# Designing a minibinder against a Vibrio YafO family toxin

The starting design is a helical minibinder of 83 residues, modelled against a Vibrio YafO family toxin from a type II toxin-antitoxin system. All structures and binding outcomes here come from computation, not experiment.

Target sequence: MSNLSSSNVHVHYDSEELDPLPEVHKFFLKEFKQYKIDSLSITTNNFVTPNEGIQEKIPSCHSLFGRDKVFEYPLNLINGIHRENLAHIHLSDDSWDSTKPQWECTSNFAMVYSGFTLGKCDYHFVVHEILRDDKGTKFDAHDYYTPSDIDYYIKNAAYYREQIASLKKR

Starting binder: MRSPRELRREVIRRFRRVRDADDPEDAREALEDAEDFVHEVISQLDDDQRFRVYRSARAILRQKYFDQPGKLNEILSRIFEIR

Backbone model:
């Protein structure tokens, strides 16, 4: 079991130099980093997500993060999805029941991310979008996973992976 | 002649006008103007620059069409011809 620190786990947010992030998004990004640190400290086999069978039996190591799953659709994009480890994780505004298996912790809010490694135990996660609504009563992140959105996330993931890898070679 | 960086800034400014329009008619006019400008300048951009412009436009328009993902994808496809 490796003991990872904040220097071994890097979270990058796709912000495009636009308006400042909402404070609630900054909070989820900070907590997401801690979740990945804690998850990978249990076993490095939790990269990019914990195994589904494990999630079906064991509660999440973080009360705000539930089901953590690599995308499986659309099938015509599956090679890009797997290459970039494109995943989404369910978010809660309230803590999940600590006895509930991680896989059972689902919601209509999600964070879309991808992951890659650079060298040994140097883990990078790129957060592409936080799909959460605090304005209305009807919101479902699943409506946002169209083929064109998945294609975009794959391209954006490759872009960041190549840029970050280029900086490490310098 | 304007640099790719200046062109990207002009695209961003035009999409911000779409986002910030309160009246649907003003938003529609701003969107038409932004679309026309992109079509005018996109041939001056290489693939990386085009992707950066697309990324910026998507981020800005997502703020406005947050509850209408189908409309967002239709607009972006029309303007950028992306699948």
């Amino acid at each position: 079991m490796s003991n990872l620190s904040s220097s071994n786990v890097h979270v990058h947010y796709d912000s495009e130099e636009l308006d400042p992030l909402p404070e609630v998004h900054k909070f989820f990004l900070k907590e997401f980093k801690q979740y990945k640190i804690d998850s990978l400290s249990i076993t490095t086999n939790n990269f990019v997500t914990p195994n589904e069978g494990i999630q079906e039996k064991i509660p999440s190591c973080h009360s705000l993060f539930g089901r953590d799953k690599v995308f499986e659709y659309p099938l015509n994009l599956i090679n890009g999805i797997h290459r970039e480890n494109l995943a989404h994780i369910h978010l809660s505004d309230d803590s999940w029941d600590s006895t509930k298996p991680q896989w059972e912790c689902t919601s209509n809010f999600a964070m879309v991310y991808s992951g890659f490694t650079l060298g040994k135990c140097d883990y990078h996660f790129v957060v592409h979008e936080i799909l959460r609504d605090d304005k209305g009563t009807k919101f479902d992140a699943h409506d946002y996973y169209t083929p064109s959105d998945i294609d975009y996330y794959i391209k954006n993931a490759a872009y960041y992976r190549e840029q970050i890898a280029s900086l490490k070679k310098r | 002649m304007r640099s790719p960086r200046e062109l990207r800034r002009e695209v961003i400014r035009r999409f911000r006008r779409v986002r910030d329009a309160d009246d649907p008619e003003d938003a529609r006019e701003a969107l038409e103007d932004a679309e026309d400008f992109v079509h005018e300048v996109i041939s001056q951009l290489d693939d990386d620059q085009r992707f950066r412009v697309y990324r910026s436009a998507r981020a800005i328009l997502r703020q406005k069409y947050f509850d209408q993902p189908g409309k967002l994808n239709e607009i972006l496809s029309r303007i950028f011809e992306i699948r």

Binder helix 3 lies along the target helix bearing Y152, N156 and Y159. From it, binder F51 and Y54 rest against target Y152, R55 pairs with target D14, and R58 and R62 pair with target E129 and D149. Binder helix 1 reaches target D19, while the loop after helix 3 and the start of helix 4 meet target Y144.

Each variant is compared with the parent, the best design so far. Replacements always refer to the binder.

Variant 1. Loop residue D67 only grazes target Y144, and P69 in helix 4 rests against it. What does D67H/P69R do? Prediction: The pair is computed to be favorable and becomes the parent. H67 meets target D133, while R69 keeps the Y144 contact and forms a salt bridge with target D143. Less negative charge may suit this acidic patch, but this variant cannot credit either replacement alone.

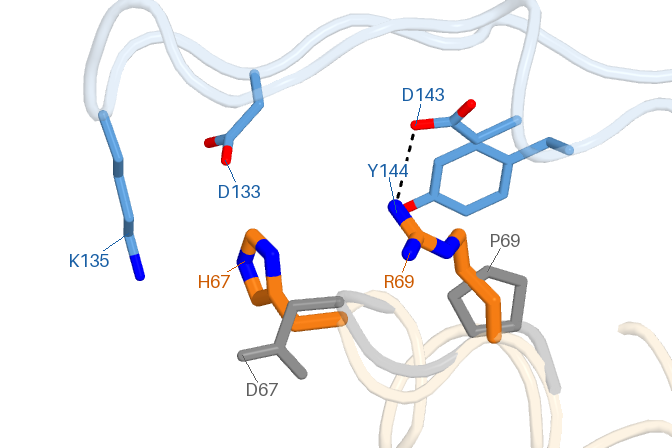
D67H/P69R near target D133, D143 and Y144, with old side chains gray, new ones orange and target residues blue. These views use one predicted model apiece and draw its polar contacts as dashes; the text follows the consensus of the predictions, so the two can differ.

Variant 2. In helix 3, D48 brushes target Y159 and Q163, while R55 pairs with target D14 and lies against Y152 and Y159. How does D48E/R55E fare? Prediction: It scores far below the parent, and no reliable binding arrangement emerges. Glutamate at 55 would probably repel D14, though the two replacements are not separated here.

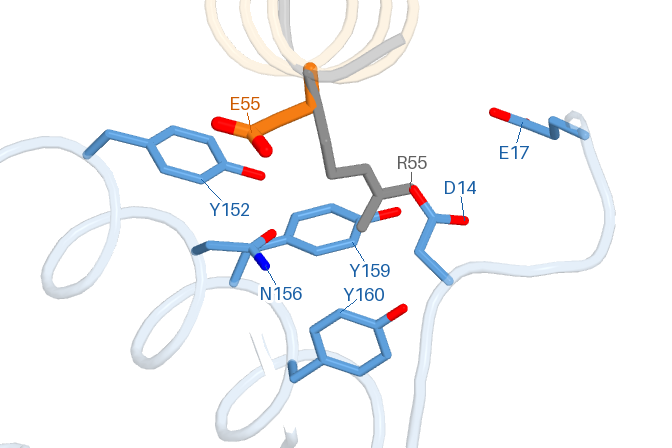
R55E, overlaid on the parent's pose, near target D14, Y152 and Y159.

Variant 3. What if R55I alone puts a hydrophobic side chain beside target D14, Y152 and Y159? Prediction: This is expected to hurt greatly, and the binder's placement becomes uncertain. Isoleucine is short, branched and uncharged, so it probably cannot stand in for arginine's long reach to D14.

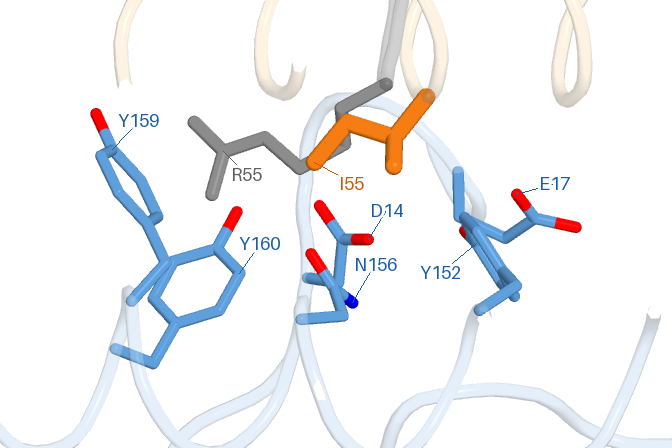
R55I near target D14, Y152 and Y159.

Variant 4. R62 in helix 3 forms salt bridges with target E129 and D149. What follows from R62H? Prediction: The variant scores below the parent. H62 hydrogen-bonds to E129 but loses D149, and binder R69 trades target D143 for E129. The shorter, mostly neutral histidine seems a weaker partner for these acids.

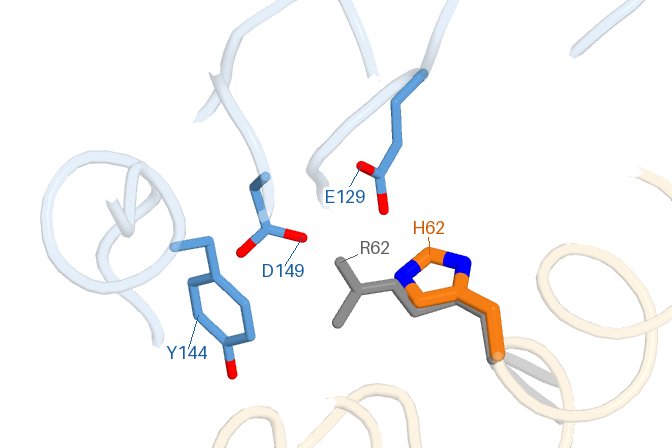
R62H near target E129, Y144 and D149.

Variant 5. R55 both pairs with target D14 and leans on target Y152 and Y159. What does R55L do? Prediction: It is computed to be strongly unfavorable, with no dependable pose. Leucine generally suits helices better than isoleucine, so the shared problem is probably the missing charge and reach.

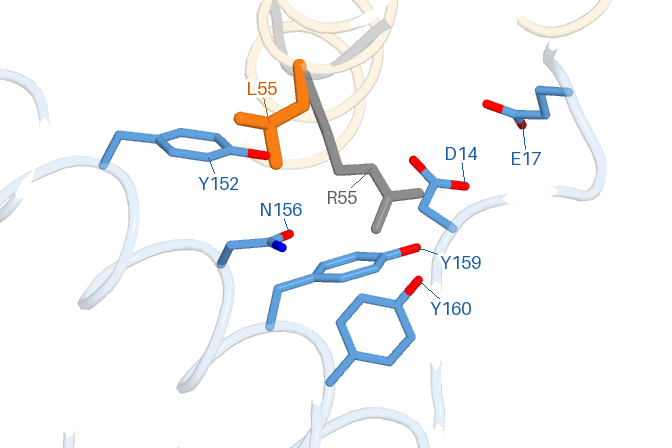
R55L, overlaid on the parent's pose, near target D14, Y152 and Y159.

Variant 6. R69 in helix 4 pairs with target D143 and touches Y144. How does R69L compare? Prediction: Leucine is expected to hurt. It keeps Y144 but gives up D143. Binder F51 and R55 also lose target Y152, and R58 loses target D149, suggesting that the whole interface shifts.

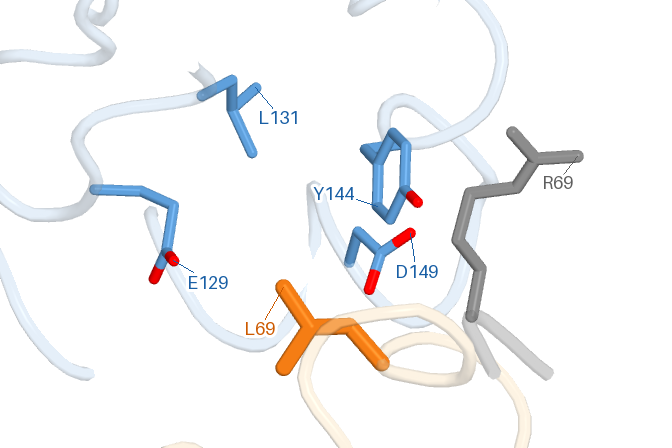
R69L near target E129, Y144 and D149, with the parent overlaid on the new pose.

Variant 7. R69P restores the original residue in place of the arginine contacting target D143 and Y144. What happens? Prediction: It scores above the parent and is carried forward. P69 touches Y144, binder F66 gains target L131, and H67 hydrogen-bonds to target D133. Proline may steady the start of helix 4, outweighing the lost salt bridge. The new parent differs from the start only by D67H, so that replacement accounts for the predicted gain.

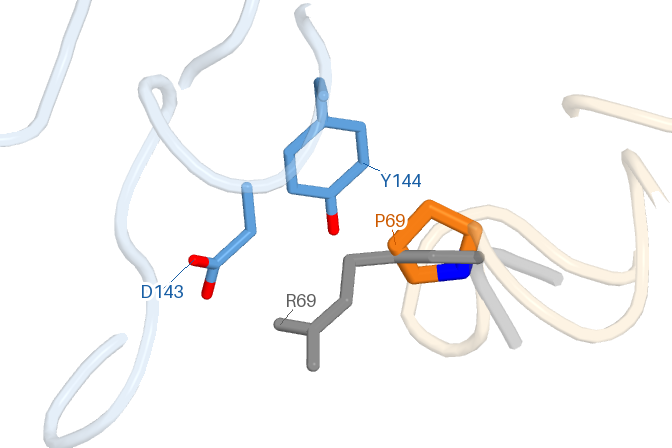
R69P near target D143 and Y144.

Variant 8. In this parent, R55 still contacts target D14, Y152 and Y159. How does R55L fare here? Prediction: Again it scores far below the parent, and the complex cannot be placed with confidence. The apparent need for arginine holds with either residue at 69.

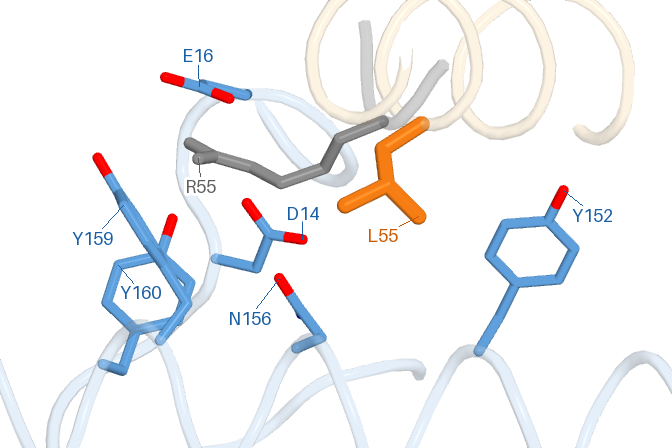
R55L near target D14, E16, Y152 and Y159.

Variant 9. Q63 in helix 3 has no consistent contact with the target. What is the effect of Q63L? Prediction: It is computed to be strongly unfavorable. L63 makes no lasting contact either, so the contacts leave this result unexplained.

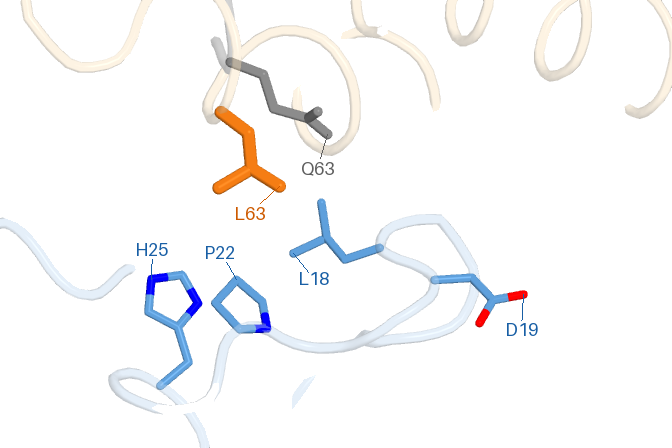
Q63L near target L18, D19, P22 and H25.

Variant 10. R19 in helix 1 pairs with target D19, and N73 in helix 4 hydrogen-bonds to target T146 and D149. What does R19Q/N73E do? Prediction: The pair is expected to hurt greatly. Q19 only skims D19, E73 bonds to target S148 instead, and binder F66 loses target L131 and R132. The lost salt bridge, a new acid near D149, or both could be responsible.

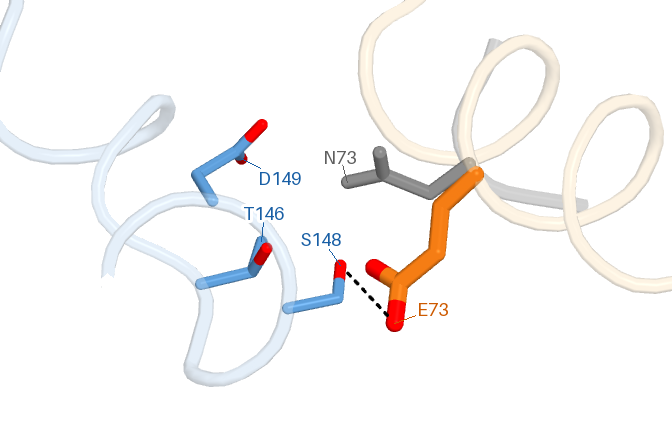
N73E near target T146, S148 and D149.

Variant 11. F51 in helix 3 nestles among target Y152, K155, N156 and Y159. How does F51L fare? Prediction: It scores far below the parent and yields no trustworthy pose. Leucine is hydrophobic too, but probably lacks the broad, flat surface needed to cover this patch.

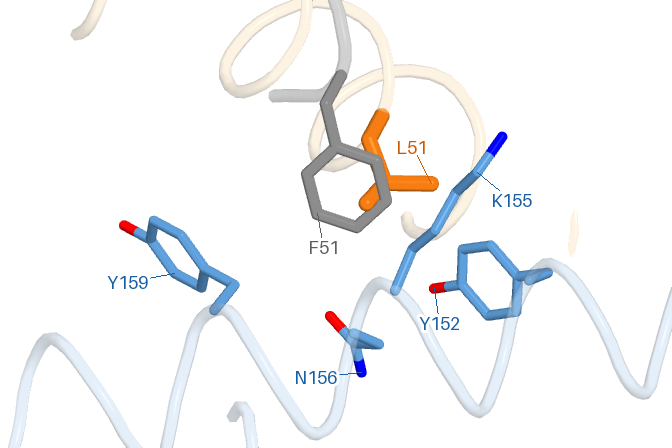
F51L near target Y152, K155, N156 and Y159.

Variant 12. R83, at the binder's C-terminus, makes no regular target contact. What follows from R83I? Prediction: The replacement is computed to be strongly unfavorable. I83 also stays clear of the target, while binder F66 loses target L131 and N73 loses target D149. Local contacts offer no explanation for these distant changes.

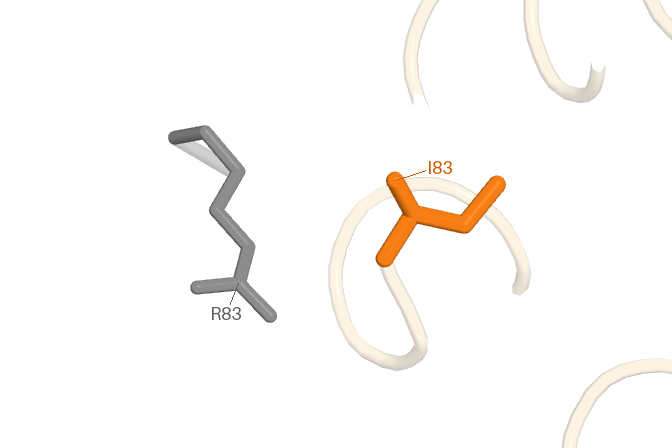
R83I, with the parent overlaid on the new pose and no target residue close enough to draw.

Variant 13. R8 in helix 1 pairs with target E16 and E17 in the parent, while R83 has no lasting partner. What about R8S/R83M? Prediction: This variant scores below the parent. Neither new residue holds a target contact, and binder R16 and R19 pair with E17, with R19 leaving target D19. Losing positive charge beside this acidic loop may matter, but R83M could also contribute.

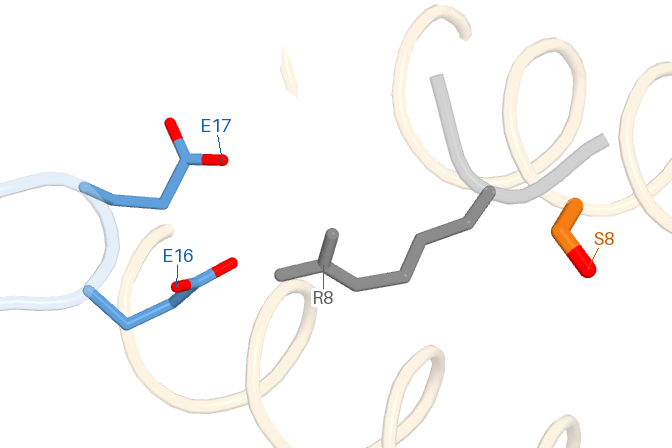
R8S near target E16 and E17.

Variant 14. P69 rests against target Y144. What does P69T change? Prediction: Threonine is expected to hurt. It still touches Y144, but binder F66 loses target L131. Every residue tried at 69 reaches Y144, so proline's advantage plausibly lies in its constrained backbone.

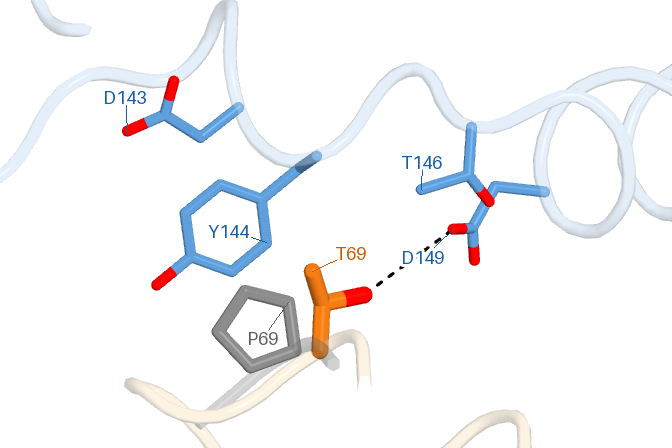
P69T near target D143, Y144, T146 and D149.

Variant 15. R58 in helix 3 pairs with target E129 and D149 and lies against Y152. How does R58A compare? Prediction: It scores far below the parent, with no well-defined placement on the target. Alanine offers neither the charge nor the long side chain, which likely removes a central anchor.

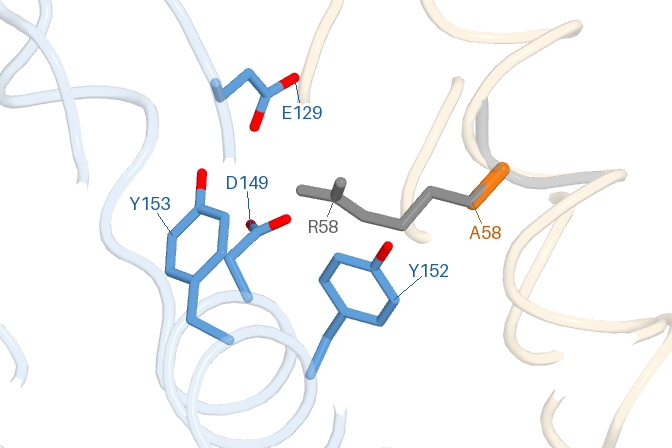
R58A, overlaid on the parent's pose, near target E129, D149 and Y152.

Variant 16. F51Y adds a hydroxyl to the ring lying among target Y152, K155, N156 and Y159. What is the result? Prediction: It is computed to be strongly unfavorable, leaving the pose in doubt. The hydroxyl may be crowded, or buried without a partner. Together with F51L, this suggests a close fit to phenylalanine.

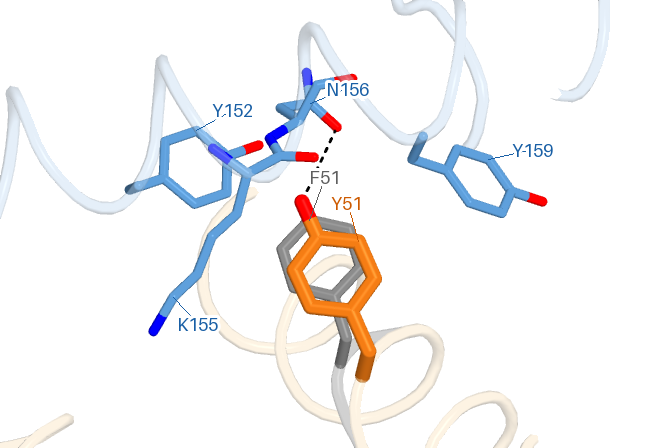
F51Y near target Y152, K155, N156 and Y159.

Variant 17. A59 in helix 3 touches target L18. What does A59I do? Prediction: Isoleucine is expected to help, and the variant becomes the parent. I59 fits against target D14, S15 and E16. Binder R55 gains hydrogen bonds to target Y160 and the S15 backbone, and S56 gains one to E16. The larger side chain probably fills space beside this loop and settles its neighbors.

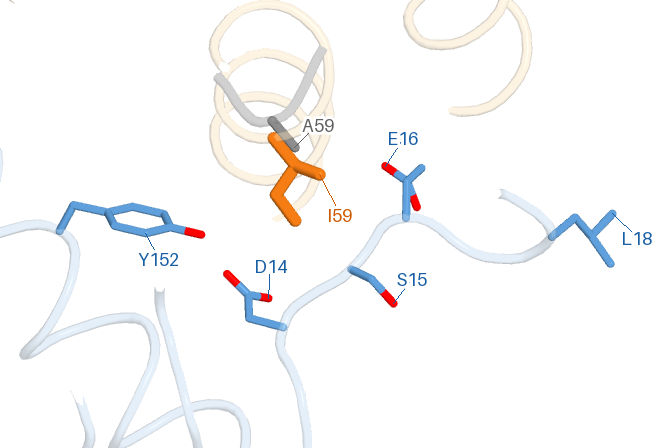
A59I near target D14, S15, E16 and L18.

The best design overall is A59I/D67H. It scores far above the starting design, and its interface is modelled with confidence.

Final binder: MRSPRELRREVIRRFRRVRDADDPEDAREALEDAEDFVHEVISQLDDDQRFRVYRSARIILRQKYFHQPGKLNEILSRIFEIR

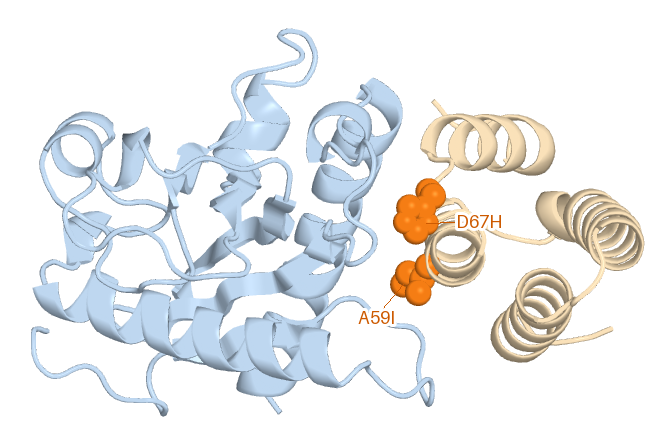
The final complex, with the target pale blue, the binder pale orange and side chains that differ from the start as orange spheres.

The predictions favor a binder whose helix 3 presents arginines to the target's acids: R55 to D14, and R58 and R62 to E129 and D149. They also favor phenylalanine at 51 against target Y152 and Y159, and isoleucine at 59 against the loop from D14 to E16. Beyond that helix, histidine at 67 suits target D133, and proline is preferred at 69 beside target Y144. Binder F66, R8, R19 and N73 add modelled contacts, though none was replaced on its own.

The predictions argue against shortening or neutralizing the helix 3 arginines at 55, 58 and 62, putting leucine or tyrosine at 51, or replacing P69 with arginine, leucine or threonine. They also disfavor hydrophobic replacements at 63 and 83, for reasons the contacts do not reveal.